A phenylalanine sits beside a glycine in a loop near the start of our target, methionyl-tRNA formyltransferase from Aeromonas (the sequence may cover just one domain). An antibody Fv was mutated against this protein in rounds, each built on the running best and compared with it. All structures and binding changes here were computed, and none was measured.

The target sequence: MSDSNENGFKQIMPADGWYFRHETAQQNGEFVLYRLAAWALTHDGKVIGLVAANFQDQRPQRLITVPPVAGVYKHADDLNIHEKDYLRERRLTSAFVD

The starting Fv: VH: EVQLVESGGSVVQPGRALRLSCAASGITGTALMDYWVRQAPGKGLEWLGVIILIDGPIYYADSVKGRFTISRDNSKNTLYLQMNSLRIEDTAVYYCAKALQDDENLYGRTDVWGQGTTVTVSS VL: QSVLTQPRSVSGSPGQSVTISCTGTSSDIGNYNYVSWYQQHPGKAPKFMIYDVSTRASGVPDRFSGSKSGNTASLIISGLQAEDEADYYCSSYTSSGHEVFGGGTQLTVL

The predicted pose of the binder on its target:
């Protein structure tokens, strides 16, 4: 199968400085940011974000899609002060950020 | 083959607490979300809450927020639902589910559900 | 928690097609493409059938298809078979990250 490597997607592309943001609480406006490791082009022409995630204690990290929840892609240049503060805190404690 | 098995359902009185477990085996692919859904007798499905990714946020439906807590023990591949201050309207079959990203098709997705465990809250 | 609107029941004869509708709002189905469909036989857990409006889950026959228009999603089952007799639920994620289900539709195969 000459194109078996394309069963998941047509192309993976760099995603420097991109995040997926979604709100986690309707009333409080709380959010999370997921840093993209790559963009992926699907066979039906959609572009989706991929994030790097740890699977158990094993390395290396795995690429997975952003969670299937409502959200928006944001570039680092477009983050507000609260989103920048979020990243600063998470840099100390979470695999979701570098 | 991925399998999820819920356990811990029983008959309890209102006001009591109960902890459900969901043991996962045969996992292939990467978990995007782990979540709980319940179904009251003769009723439809009601989403209860979710853990996103391995260390992402946990959040809940308004109907159970403050009373139910979702947690996970990754070393045992087990998801938990701690239910406090149980009410008669919490009587339902409780399902755990896992949204998995396909290893071979990265935009492909499969949700696997357990068989359910029955919680009955009655005086 | 809001509920997506589905007809209480639909029926069809073997070999025919049926459509099950699922109506929400712009806060869920209208603005997002996260509609899923589940099949539930009596006494069994729901089975994941369709996600992202129209994508069939692995192992689901191609006679099951999904679509949406505006705030309404549809599950189309063609070539009805006796084993298709079940309850069908739609779901959608919302702008707040919660998931909402439809009330369910009982499909009878005559």
């Amino acid at each position: 199968m000459s194109d078996s490597n394309e069963n998941g997607f047509k192309q993976i592309m760099p995603a420097d400085g991109w995040y997926f943001r979604h709100e986690t609480a309707q009333q409080n406006g709380e959010f999370v940011l997921y840093r993209l490791a790559a963009w992926a082009l699907t066979h039906d022409g959609k572009v989706i974000g991929l994030v790097a995630a740890n699977f158990q204690d094993q390395r290396p990290q795995r690429l997975i899609t952003v969670p299937p929840v409502a959200g928006v892609y944001k570039h680092a240049d477009d983050l507000n002060i609260h989103e920048k503060d979020y990243l600063r805190e998470r840099r100390l404690t979470s695999a979701f950020v570098d | 083959e991925v399998q999820l098995v819920e356990s811990g359902g029983s008959v309890v009185q209102p006001g009591r607490a109960l902890r459900l477990s969901c043991a996962a085996s045969g996992i292939t692919g990467t978990a995007l979300m782990d979540y709980w859904v319940r179904q009251a007798p003769g009723k439809g499905l009601e989403w209860l809450g979710v853990i996103i990714l391995i260390d992402g946020p946990i959040y809940y439906a308004d109907s159970v927020k403050g009373r139910f807590t979702i947690s996970r023990d990754n070393s045992k591949n087990t998801l938990y639902l701690q239910m406090n201050s149980l009410r008669i309207e919490d009587t339902a079959v409780y399902y755990c589910a896992k949204a998995l990203q396909d290893d071979e098709n990265l935009y492909g997705r499969t949700d696997v559900w357990g068989q359910g465990t029955t919680v009955t809250v009655s005086s | 928690q809001s509920v997506l609107t589905q007809p209480r029941s639909v029926s069809g004869s073997p070999g025919q097609s049926v459509t099950i509708s699922c109506t929400g709002t712009s806060s869920d189905i209208g603005n997002y493409n996260y509609v899923s469909w589940y099949q539930q036989h009596p006494g069994k857990a729901p089975k994941f059938m369709i996600y992202d409006v129209s994508t069939r889950a692995s192992g689901v026959p191609d006679r099951f298809s999904g679509s949406k228009s505006g705030n309404t999603a549809s599950l189309i089952i063609s070539g009805l078979q006796a084993e298709d007799e079940a309850d069908y639920y739609c779901s959608s994620y919302t702008s707040s990250g919660h998931e909402v289900f439809g009330g369910g539709t009982q499909l009878t195969v005559l």

HC and LC mark the antibody's heavy and light chains, each numbered sequentially. Residues without a chain label belong to the target.

Round 1 made LC G97N, in CDR-L3, and it was predicted to be very helpful. The starting Fv had no reliable placement on the target, whereas this one docked with LC Asn97 hydrogen bonded to the backbone of Glu23. The amide plausibly supplied an anchor that glycine could not. This became the running best.

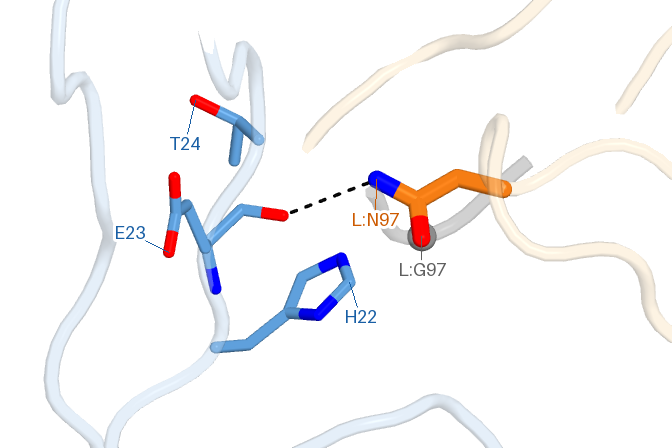
LC G97N near Glu23, with the old side chain in gray, the new one in orange and target residues in blue. These views use one predicted model apiece and draw its polar contacts as dashes; the discussion ignores those that don't recur across predictions.

In round 2, HC Y107H in CDR-H3 was predicted to be harmless, with no real gain. Tyrosine had rested against Phe9 and Ile48, while histidine lay against Gly8, Phe9 and Thr42. One ring seemed to stand in for the other, and the running best kept its tyrosine.

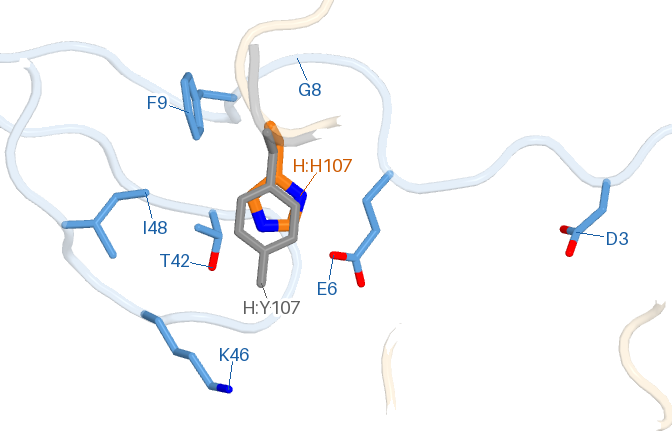
HC Y107H with Gly8, Phe9, Thr42 and Ile48.

Round 3 combined HC I52V, P57L and Y107D, a set predicted to be harmful. In CDR-H2, the shorter valine kept Pro67 but lost Val69, and leucine met Val32 where proline had met Thr24. The aspartate lost Ile48 and put a charge beside Phe9, probably a poor match. The pose also shifted, and the set was dropped.

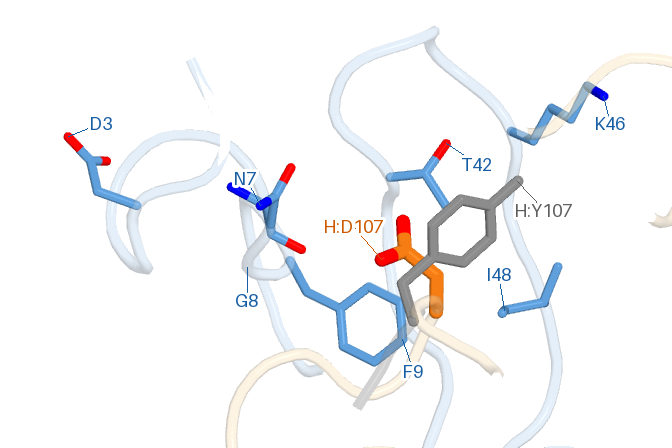
HC Y107D with Phe9, Thr42 and Ile48.

HC T30E and LC N97T, in round 4, were predicted to be very harmful. The old residues had touched Ile64 and bonded to the Glu23 backbone, respectively, and the variant could not be docked convincingly. A charge near Ile64 or a shorter reach toward Glu23 could have been responsible.

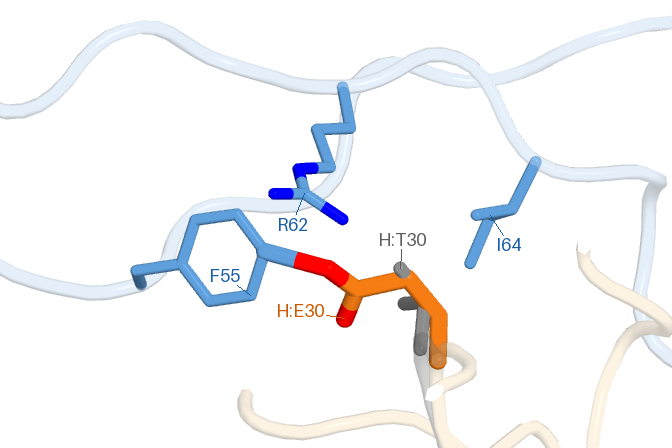
HC T30E with Phe55, Arg62 and Ile64.

Round 5 tried HC Y59K alone, and the predicted harm was large. This CDR-H2 tyrosine had hydrogen bonded to His22 and leaned on Thr24. With lysine, no dependable complex emerged, suggesting that a flexible, charged chain could not replace a rigid ring carrying a hydroxyl.

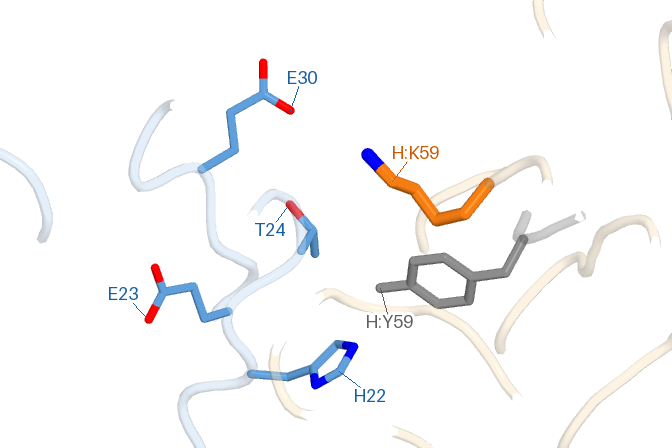
HC Y59K with His22 and Thr24.

For round 6, HC L32M, HC I54L and LC Y34T were together predicted to be very harmful. HC residue 32 traded Ile64 for Pro68, while HC residue 54 had no lasting contact in either form. The LC threonine still touched Val69 but lost tyrosine's bond to that residue's backbone and its contact with Pro68, perhaps for lack of reach.

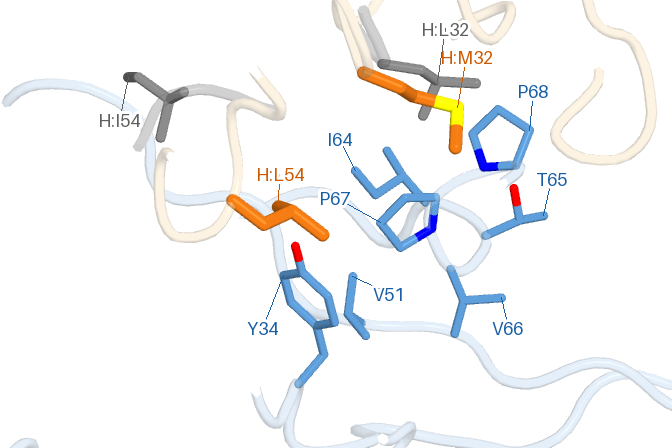
HC L32M and I54L with Ile64, Pro67 and Pro68.

Round 7 paired HC Q101E with HC Y107L and was predicted to be harmful. Glutamate preserved glutamine's packing against Ile64 and Thr65 and its hydrogen bonds to Thr65. Leucine left Phe9 and Ile48 for Asn7 and Gly8, where HC Asn105 lost its hold. That disturbance looked the likelier cause, though it was not isolated.

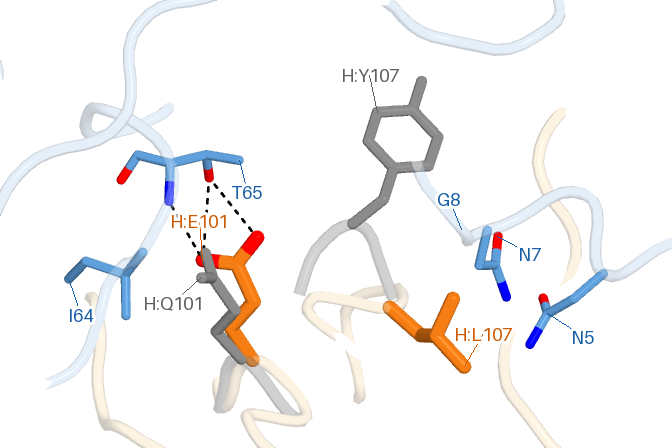
HC Y107L and Q101E with Asn7, Gly8, Ile64 and Thr65, the old binder laid onto the new pose.

HC L32F and LC Y93K followed in round 8, with a very harmful predicted effect. The leucine had touched Ile64, and the tyrosine had covered Val69 and Ala70 while bonding to the Ala70 backbone. No credible pose remained, possibly through crowding by phenylalanine or a charge on that nonpolar loop.

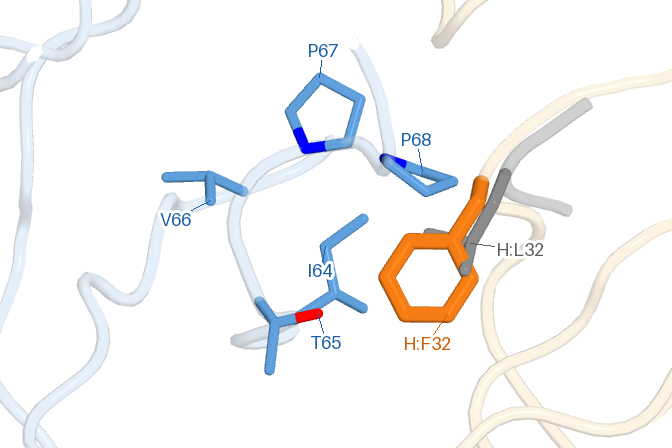
HC L32F with Ile64, Pro67 and Pro68.

Round 9 introduced HC G56Y and LC S54K, which were predicted to be very harmful. The glycine had only grazed the target's Tyr34, and the serine had no regular partner, yet the variant found no reliable placement. Those sparse contacts did not explain the result.

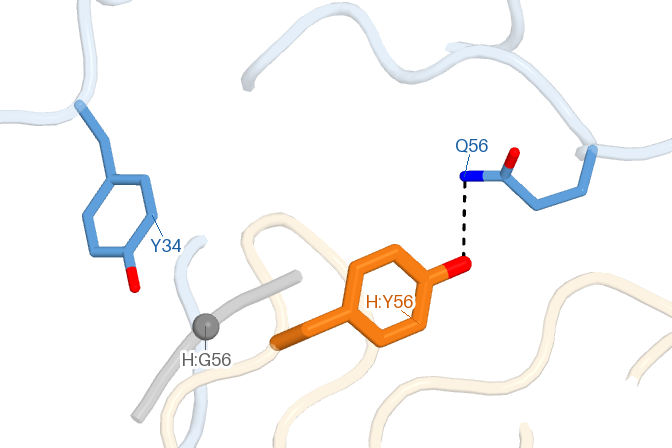
HC G56Y with the target's Tyr34 and Gln56.

In round 10, HC T30Y, HC N105Y and LC Y93V came out as very harmful in the prediction. HC Tyr30 extended beyond Ile64 to Ala53, Phe55 and Arg62, but HC Tyr105 gave up Asn7 and the Gly8 backbone bond. LC Val93 merely brushed Pro68 and Ala70, and the LC bonds to the Val69 and Ala70 backbones vanished. Extra packing apparently could not offset these losses.

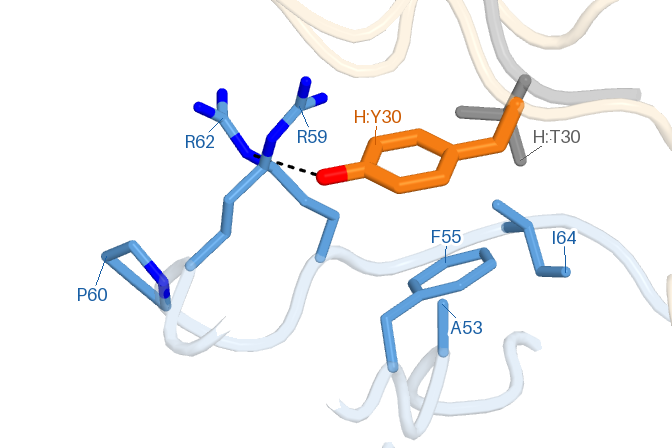
HC T30Y with Ala53, Phe55, Arg62 and Ile64.

Round 11 brought HC Y107I and LC Y34F, a pair predicted to be helpful. Isoleucine kept Phe9 and exchanged Ile48 for Thr42. Phenylalanine stayed on Pro68 and Val69 without the old backbone bond, suggesting that the ring mattered more than its hydroxyl. Elsewhere, the LC Ser95 backbone gained a bond to Gln26, while some HC packing against Thr65 and Pro67 disappeared. Neither mutation could be credited alone, and both entered the running best.

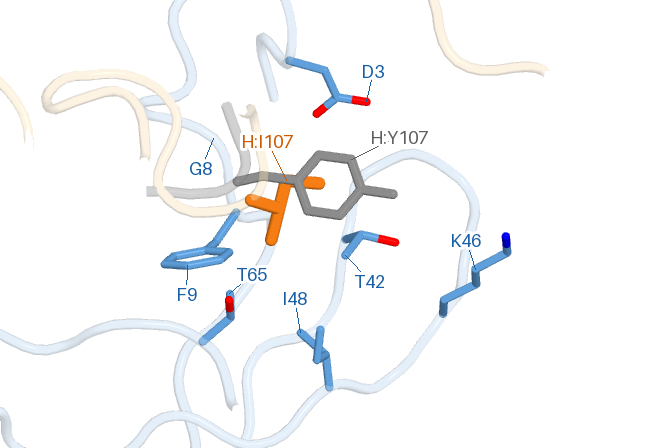
HC Y107I with Phe9, Thr42 and Ile48.

HC A31V and R109W, in round 12, were predicted to be very harmful. HC residue 31 had no persistent contact either way, and tryptophan lost arginine's faint touch on Pro68. HC Gln101 moved its packing from Ile64 to Thr65. Such small changes left the size of the penalty unexplained.

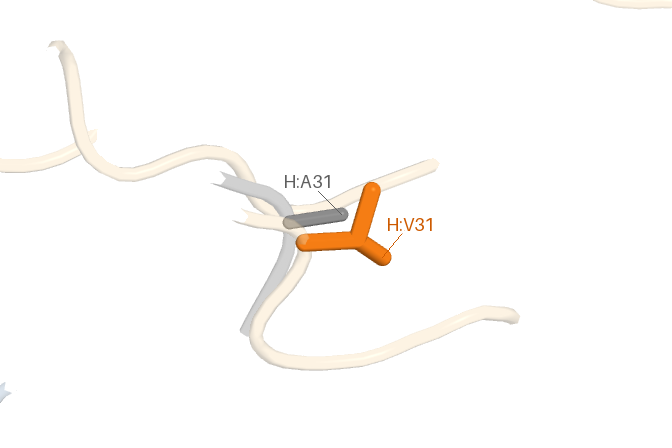
HC A31V, with no target residue close enough to draw.

Round 13 tested HC Y59W with HC R109H, and the predicted effect was very harmful. The tyrosine had bonded to His22 and the arginine had skimmed Pro68, but the variant had no trustworthy pose. Like lysine earlier, tryptophan lacked the hydroxyl, although the histidine mutation may also have contributed.

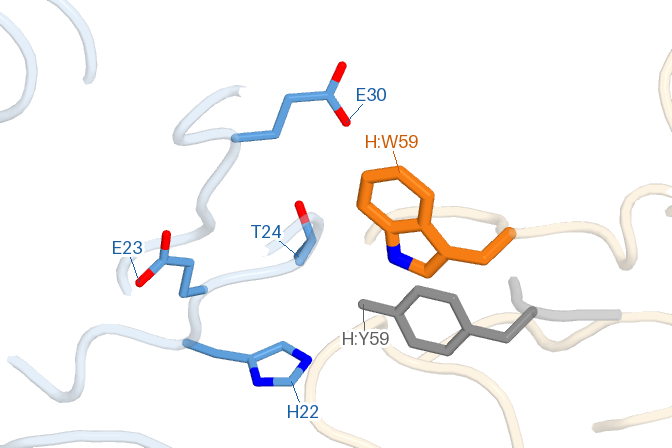
HC Y59W with His22, Glu23 and Thr24.

Round 14 combined HC M33L, Q101E and D103V, and the trio was predicted to be helpful. Leucine kept methionine's contact with Pro68, and glutamate kept the Thr65 hydrogen bonds while its packing moved from Ile64 to Thr65. The larger change came at HC residue 103, which gave up a salt bridge to Arg62 and settled among Phe9, Leu50, Leu63 and Ile64.

As the pose shifted, HC Glu104 bonded to the Leu63 backbone, HC Leu53 reached Ile64, and HC Ile107 loosened from Phe9. Burying a nonpolar patch can be worth more than a salt bridge that competes with water, which may explain the gain, though valine was never tested alone. All three mutations joined the running best.

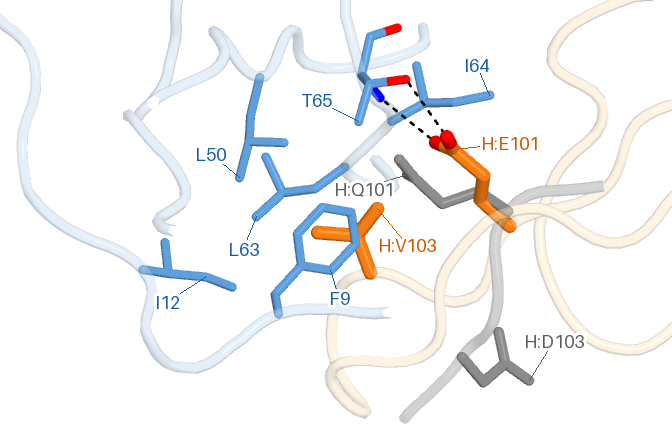
HC D103V and Q101E with Phe9, Leu50, Leu63, Ile64 and Thr65, the old binder laid onto the new pose.

LC N97R, in round 15, was predicted to be harmful. Arginine retained the Glu23 backbone bond and added a salt bridge to Glu23, plus packing against it and Gln26. However, LC Tyr93 lost its bond to the Ala70 backbone. Accommodating the longer side chain may have cost more than its new contacts returned.

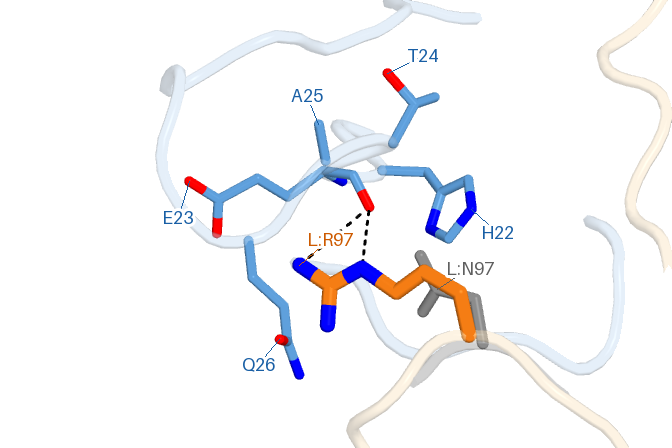
LC N97R with Glu23 and Gln26.

In round 16, HC E101Q, HC I107L and LC T55K had a harmful predicted effect. Glutamine held the Thr65 bonds and leucine sat more closely against Gly8, Phe9 and Thr42, but lysine lost threonine's contact with Asn7. In the shifted pose, HC Val103 left Phe9, Leu50 and Leu63, another hint that this patch mattered.

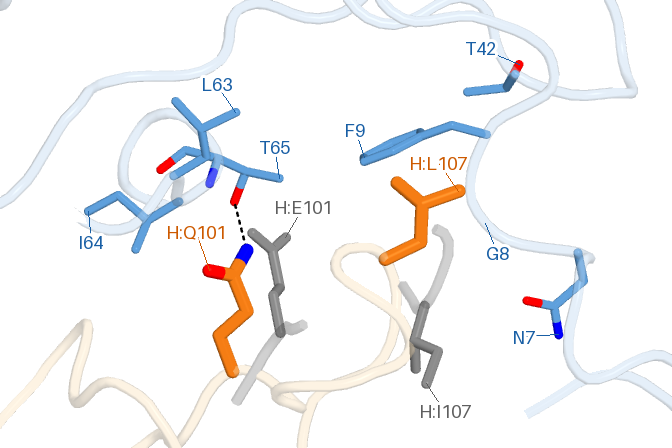
HC E101Q and I107L with Gly8, Phe9, Thr42 and Thr65.

Round 17 made HC L32E, HC I52L and LC Y32R, together predicted to be very harmful. Glutamate stayed beside Ile64 but swapped Pro68 for Pro67, and leucine moved from Pro67 to Val69. Arginine only grazed Val69 and Ala70, where tyrosine had rested on Ala70. The Fv adopted a different pose, perhaps because charges suited this nonpolar stretch poorly.

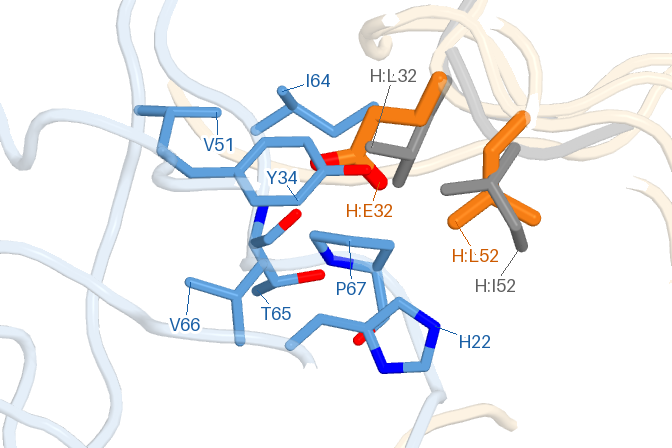
HC L32E and I52L with Ile64 and Pro67, the old binder laid onto the new pose.

Round 18 restored starting residues through HC V103D, LC F34Y and LC N97G, which was predicted to be very harmful. It replaced the valine in the Phe9 patch, the phenylalanine on Pro68 and Val69, and the asparagine bonded to Glu23. No reliable pose survived, echoing the starting design, which also had LC Gly97.

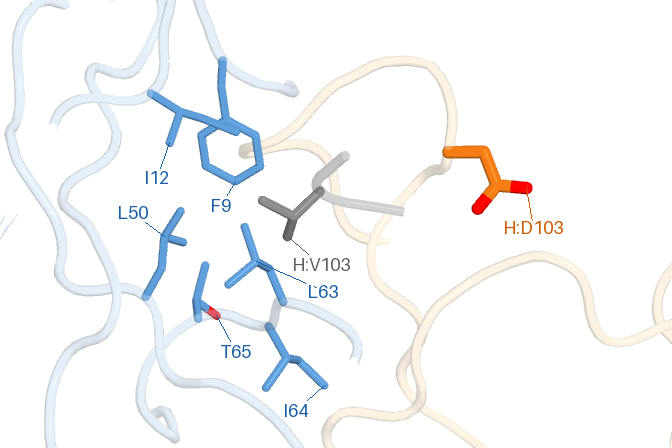
HC V103D with Phe9, Leu50, Leu63 and Ile64, the variant laid onto the earlier design's pose.

The best design overall came from round 14 and carried HC M33L, Q101E, D103V and Y107I with LC Y34F and G97N. It was predicted to bind far better than the start, with a confidently modelled interface.

Its sequence: VH: EVQLVESGGSVVQPGRALRLSCAASGITGTALLDYWVRQAPGKGLEWLGVIILIDGPIYYADSVKGRFTISRDNSKNTLYLQMNSLRIEDTAVYYCAKALEDVENLIGRTDVWGQGTTVTVSS VL: QSVLTQPRSVSGSPGQSVTISCTGTSSDIGNYNFVSWYQQHPGKAPKFMIYDVSTRASGVPDRFSGSKSGNTASLIISGLQAEDEADYYCSSYTSSNHEVFGGGTQLTVL

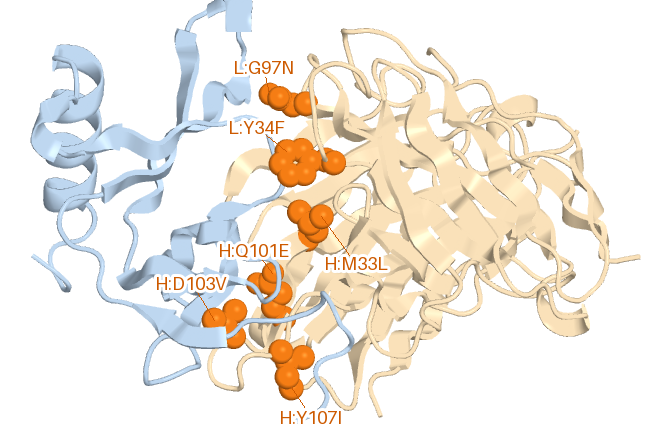
The final complex, with the target in pale blue, the binder in pale orange and side chains that differ from the start as orange spheres.

Against this target, the predictions favored nonpolar side chains over two surfaces. The patch of Phe9, Leu50, Leu63 and Ile64 took a compact valine at HC 103, with HC Leu106 also against Phe9. The stretch from Ile64 to Ala70 took aliphatic residues at HC 32, 33, 52 and 53 and aromatic rings at LC 32, 34 and 93.

Around that packing, they favored well-placed hydrogen bonds: asparagine at LC 97 to the Glu23 backbone, tyrosine at HC 59 to His22, tyrosine at LC 93 to the Ala70 backbone, and glutamate or glutamine at HC 101 to Thr65. The first two had the support of single mutations, while the rest were inferred from combinations and contacts. The predictions argued against putting charges on the nonpolar surfaces, trading the LC rings for small side chains, or adding bulk that won new contacts at the expense of these hydrogen bonds.